Fitting a nanobody to a helical site on an anti-sigma factor

A binder for this bacterial anti-sigma factor must cover a helical surface where charged side chains lie among aromatic and aliphatic ones. Covering the nonpolar groups displaces water favorably, but burying a charge is costly unless it finds a partner. All structures and binding effects here come from computation rather than measurement.

Target: MSSQDQPLLNLSKDEALVLFEFLHRINSTDQPELFEDQAEQRALWNVECLLEKQLPELLQANFATLVAEARTRLRDEE

Starting nanobody: DVQLQASGGGSVQAGGSLRLSCVASQNNVEIDFGGWYRQVPGSQRERVALIDGDTGMYAGSVEGRFTISRDNAKNSIYLQMNNLKPEDSAVYYCRADIDRQYWGQGTQVTVSS

Here is the predicted structure of the unmutated complex.
Amino acid sequence: MSSQDQPLLNLSKDEALVLFEFLHRINSTDQPELFEDQAEQRALWNVECLLEKQLPELLQANFATLVAEARTRLRDEE
Amino acid sequence: DVQLQASGGGSVQAGGSLRLSCVASQNNVEIDFGGWYRQVPGSQRERVALIDGDTGMYAGSVEGRFTISRDNAKNSIYLQMNNLKPEDSAVYYCRADIDRQYWGQGTQVTVSS
């Protein structure tokens, strides 16, 4: 049989928005010191793409506001 | 090492058209997801259009005027820009699932009134 089983991740909308913004920023610059192997970079590129496909909010004029609200809801309390 | 090359920019008058091309440096690379982005000096880079398979999605400011498309035989994504306005002037960049790190130099679009 094949190795077709793949793990699934269930993210809330808030988690998806915040994670996407982070990945988009980190993937937009050359930061080789962050990675032990290029495969890690490939994995982050793929996750960014998966999130980008599922977030129509990215093309809305209020995207920055949606991310800020998501960050507020996710941030740990002091 | 796969890179994406954006080209097709230039100077046009308002109401004109341009077609941008985004070509992968290697053959036999399949692009499943990609997009076009633009940046004016001093501003953040913004998303203009995204393509998932053959389905295009657009920012409201360009919807109805721009069309994103993909040609897998040529390892390319295109942006057809019609009815151009001065506010469309920017450096345009492309990215795809095959490489999301390198923004390159982009291609300059200048729309004069």

Numbering is sequential along each chain, not by an antibody scheme. Each step mutates the incumbent, the best binder so far.

We begin with F33K/I98Q. Binder Phe33, in CDR1, rests against target Cys49, Glu52 and Lys53, while Ile98, in CDR3, makes a backbone hydrogen bond to target Arg42. This binder is predicted to bind far more weakly than the incumbent. No reliable pose emerges, so contacts cannot explain the loss.

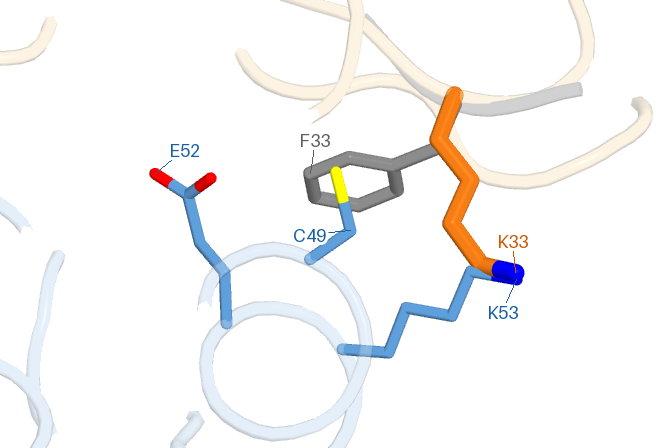
F33K laid onto the earlier pose, with the old side chain gray, the new one orange, and target Cys49, Glu52 and Lys53 blue. Here and below, any dashes link polar atoms that lie close in one sampled model; the text follows the consensus of the predictions, so the two can differ.

Next comes D52E/D97Y. Binder Asp52, in CDR2, lies against target Lys53, and Asp97, in CDR3, makes a backbone hydrogen bond to target Arg42. The pair greatly destabilizes the modelled complex. Both side chains grow and may crowd the interface, but there is no dependable pose to check.

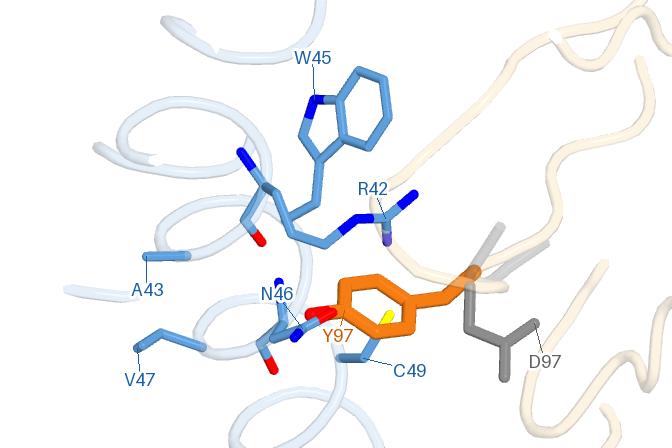
D97Y laid onto the earlier pose, near target Arg42, Trp45, Asn46 and Cys49.

F33R/L50F replaces the CDR1 ring along with CDR2 Leu50, which contacts target Glu52 and Leu59. Here the mutations lower predicted binding. Phe50 keeps both contacts, but Arg33 retains only target Cys49, and framework Arg47 loses its salt bridge to target Glu52. A flexible cation may substitute poorly for the ring.

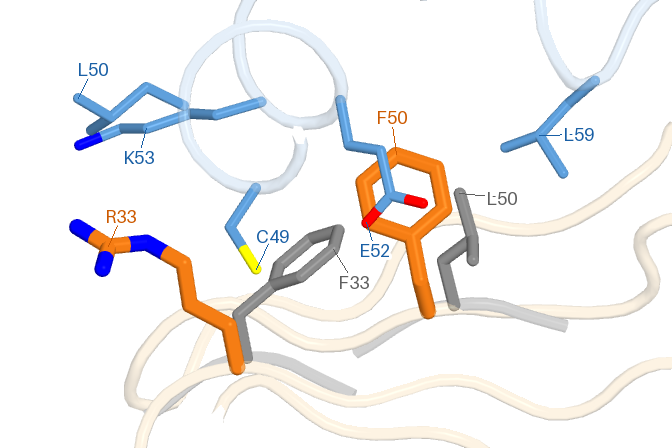
F33R/L50F beside target Cys49, Glu52, Lys53 and Leu59.

D52T changes only the aspartate beside target Lys53. This is probably a worse binder. Thr52 hardly reaches the lysine, and binder residues 97 and 98 lose their backbone bonds to target Arg42. A carboxylate plausibly suits the nearby positive charge better than a neutral hydroxyl.

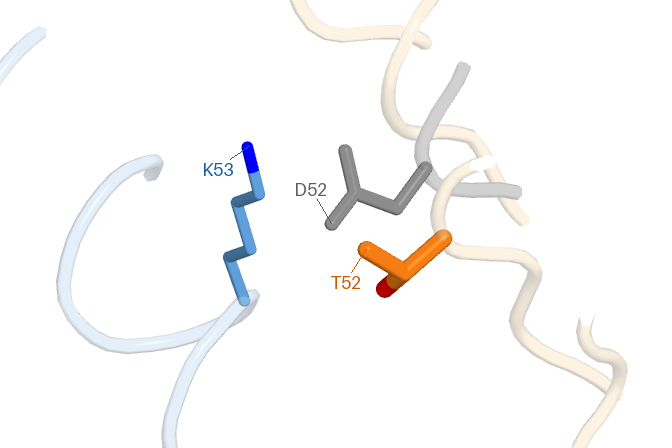
D52T beside target Lys53.

F33T/D97M removes the ring over target Cys49, Glu52 and Lys53 and the aspartate whose backbone bonds to target Arg42. Predicted binding is weaker than the incumbent's. Met97 reaches target Cys49, Thr33 keeps only Lys53, and binder Arg95 replaces Arg47 as a salt-bridge partner of target Glu52. Lost coverage at 33 may outweigh any gain at 97.

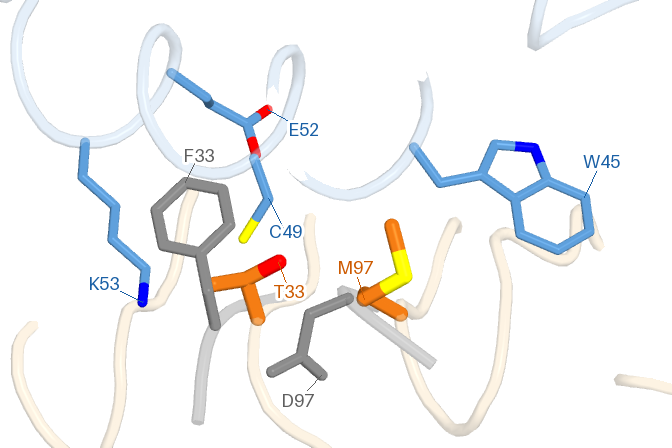
F33T/D97M among target Trp45, Cys49, Glu52 and Lys53.

Y58F/D97H alters CDR2 Tyr58, which grazes target Leu59, and Asp97 with its bond to target Arg42. The pair stabilizes the modelled complex and becomes the incumbent. Phe58 remains marginal, while His97 settles against target Cys49. Binder Arg47 and Leu50 gain contacts with target Leu58, although framework Tyr37 loses its hydrogen bond to target Glu52. Histidine may suit this partly nonpolar patch, but neither mutation is tested alone.

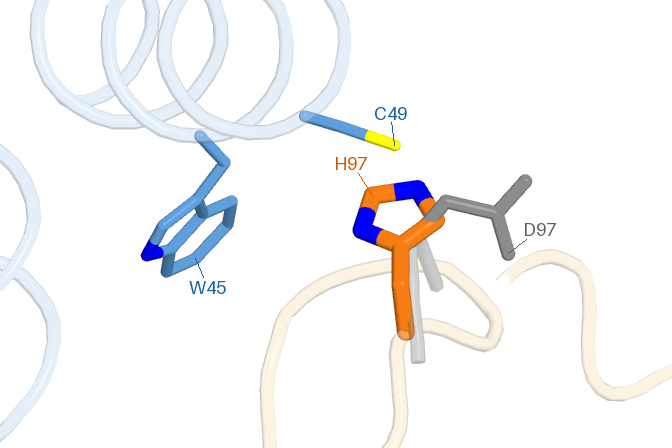
D97H beside target Trp45 and Cys49.

D52E/Q101S changes the neighbor of target Lys53 and CDR3 Gln101, which now hydrogen-bonds to the backbone of target Trp45 and touches Glu48. Here predicted binding falls sharply, with no credible pose. Both variants carrying D52E have lost their pose, suggesting that length matters as well as charge, though each has a second mutation.

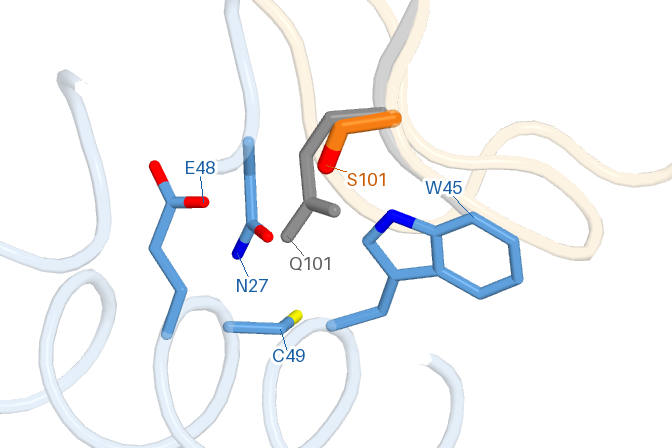
Q101S laid onto the earlier pose, near target Asn27, Trp45, Glu48 and Cys49.

R95K/Q101A replaces the same glutamine and CDR3 Arg95, which leans on target His24 and forms salt bridges with Glu48 and Glu52. This is probably a much worse binder. Lys95 bridges only target Glu52 and touches Cys49, while Ala101 shifts to target Arg42, Asn46 and Cys49. Lysine's single amino group may be unable to span two carboxylates as arginine does.

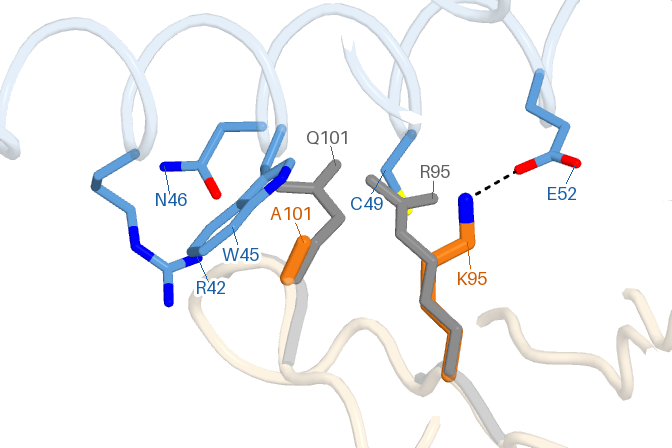
R95K/Q101A with the old binder laid onto the new pose, near target Arg42, Trp45, Asn46, Cys49 and Glu52.

Q101P alone replaces the glutamine that meets target Trp45 and Glu48. This binder is predicted to bind more strongly than the incumbent and takes its place. Pro101 lies against target Trp45, and binder His97 now reaches that tryptophan too. Proline packs well on aromatic rings and restricts the backbone, which may hold CDR3 in a favorable shape.

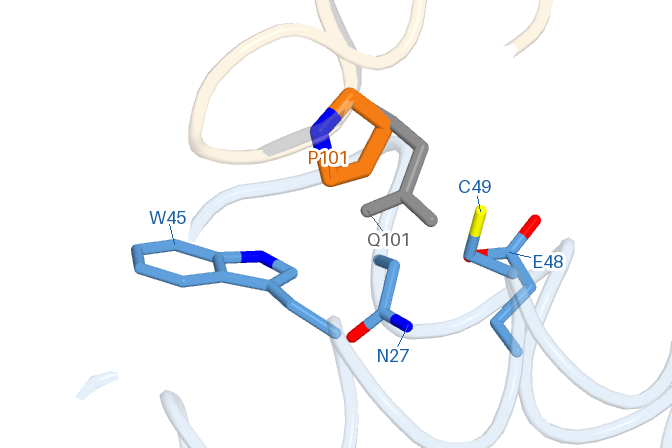
Q101P among target Asn27, Trp45, Glu48 and Cys49.

L50W/F58M changes binder Leu50, now against target Leu58 and Leu59, and Phe58, at the fringe of target Leu59. The modelled complex is strongly destabilized. Met58 stays peripheral, while Trp50 trades both leucines for target Glu52. The contacts of binder Asp52 with target Lys53 and His97 with target Trp45 vanish, suggesting that the bulky indole displaces the binder.

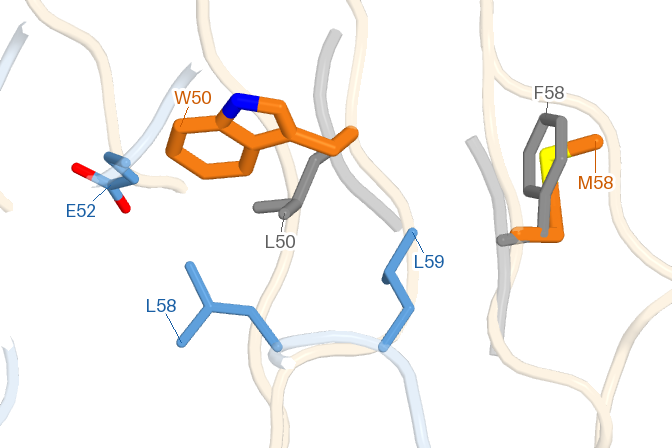
L50W/F58M beside target Glu52, Leu58 and Leu59.

R95Y replaces the arginine that touches target His24 and pairs with Glu48 and Glu52. Here the mutation lowers predicted binding. Tyr95 touches and hydrogen-bonds to target Glu52 only, and framework Trp103 loses its bond to target Ser28. Binder Asp99 gains a salt bridge to target Arg42, apparently too little to repay the two lost.

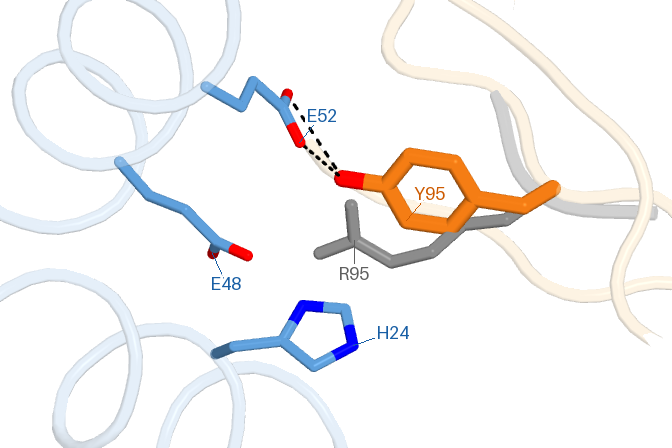
R95Y beside target His24, Glu48 and Glu52.

L50E/D52S changes the binder's contacts with target Leu58 and Leu59 and with target Lys53. This is probably a far worse binder. Glu50 keeps target Leu59 but sits close to target Glu52, and Ser52 scarcely meets the lysine. Repulsion between the carboxylates likely compounds the loss of a well-placed negative charge.

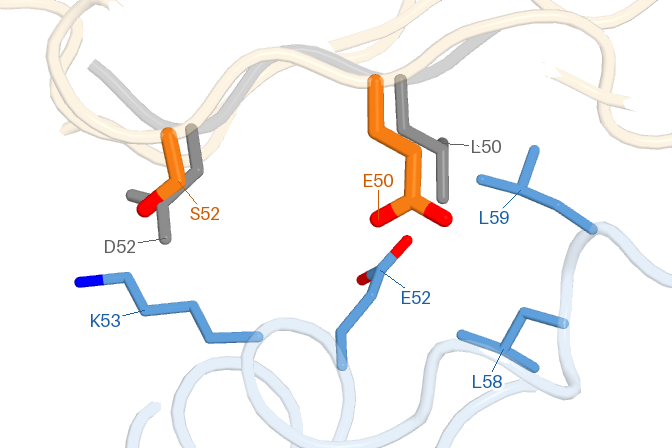
L50E/D52S among target Glu52, Lys53, Leu58 and Leu59.

F33L/L50F swaps binder Phe33, now on target Glu52 and Lys53, and Leu50, on the two target leucines. Predicted binding is much weaker than the incumbent's. Both positions keep their partners, and Phe50 adds target Glu52. However, binder Arg47 loses its bond to the backbone of target Leu58, and His97 leaves target Trp45, so the new shapes may disturb the wider fit.

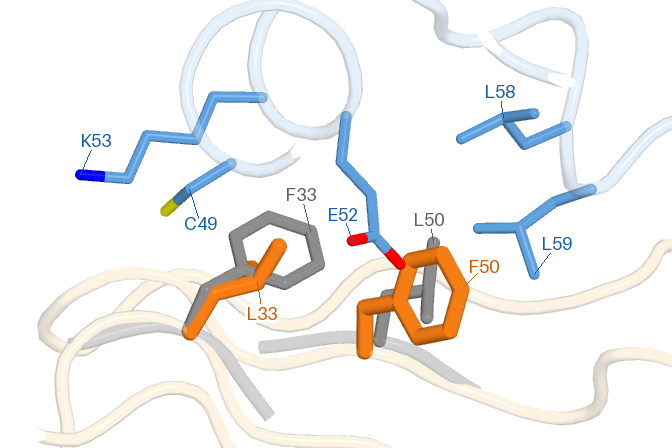
F33L/L50F among target Cys49, Glu52, Lys53, Leu58 and Leu59.

F33L alone replaces the ring on target Glu52 and Lys53. It destabilizes the modelled complex, though less than the pair does, implying a separate cost for Phe50. Leu33 keeps both neighbors and binder Asp52 gains a salt bridge to target Lys53, but the same Arg47 and His97 contacts disappear. Hydrophobicity without a flat ring seems insufficient.

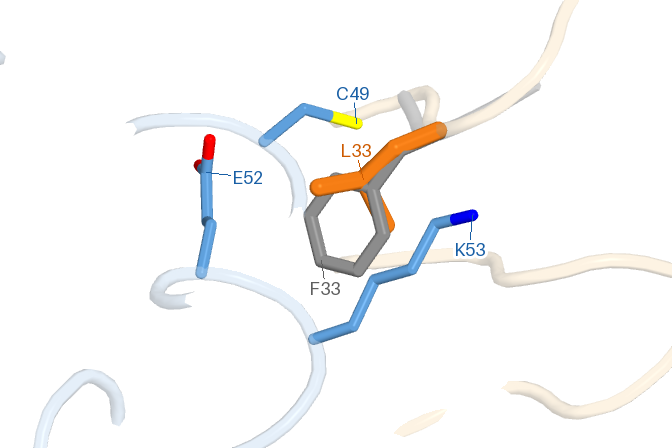
F33L beside target Cys49, Glu52 and Lys53.

P101V replaces the proline resting on target Trp45. Here predicted binding drops steeply, and no trustworthy pose remains. Valine is similar in size and also nonpolar, so proline's ring and backbone constraint may be what matter.

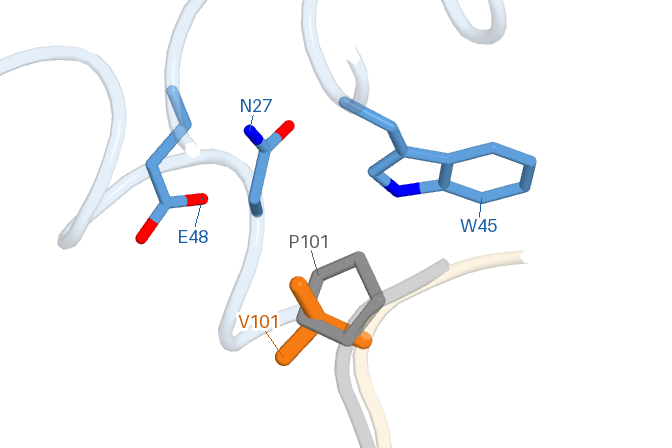
P101V laid onto the earlier pose, near target Asn27, Trp45 and Glu48.

F33Q puts an amide in place of the ring on target Glu52 and Lys53. This is probably a much worse binder. Gln33 hydrogen-bonds to the glutamate and still touches the lysine, but that bond apparently cannot replace broad aromatic packing.

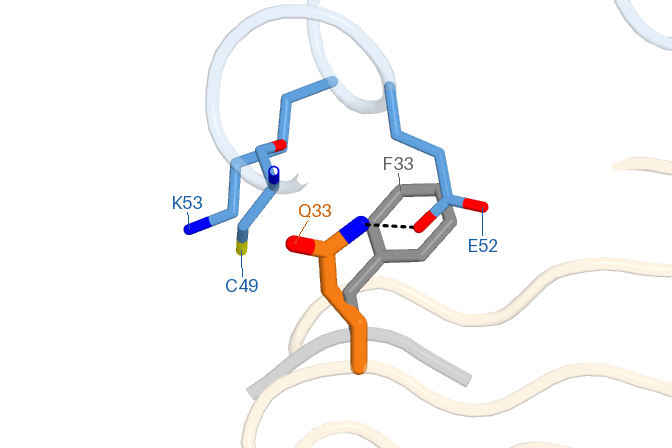
F33Q beside target Cys49, Glu52 and Lys53.

The best design carries Y58F/D97H/Q101P and is predicted to bind far better than the start, with a confidently modelled interface.

Final nanobody: DVQLQASGGGSVQAGGSLRLSCVASQNNVEIDFGGWYRQVPGSQRERVALIDGDTGMFAGSVEGRFTISRDNAKNSIYLQMNNLKPEDSAVYYCRAHIDRPYWGQGTQVTVSS

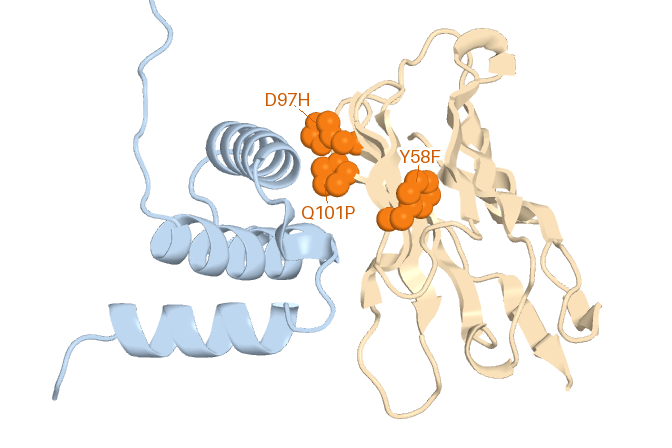
The final complex, with the target pale blue, the binder pale orange and the mutated side chains as orange spheres.

The predictions favor a binder that combines close packing with precisely placed charges. In CDR3, they favor arginine at 95 to bridge target Glu48 and Glu52, and proline at 101 against target Trp45. Binder Arg100 and His97 also cover that tryptophan, although the benefit of His97 is never separated from that of Phe58. Elsewhere, the binder's preferred residues are aromatic Phe33 over target Glu52 and Lys53, short, acidic Asp52 beside that lysine, and compact Leu50 on target Leu58 and Leu59. Untested supporting contacts include binder Asp32 with target Lys53, Arg47 with target Leu58, and Trp103 with target Ser28.

The modelled results argue against removing the ring at 33, adding bulk or negative charge at 50, neutralizing or lengthening 52, and replacing Arg95 or Pro101. A new hydrogen bond or salt bridge is no assurance of better predicted binding when it costs the surrounding fit.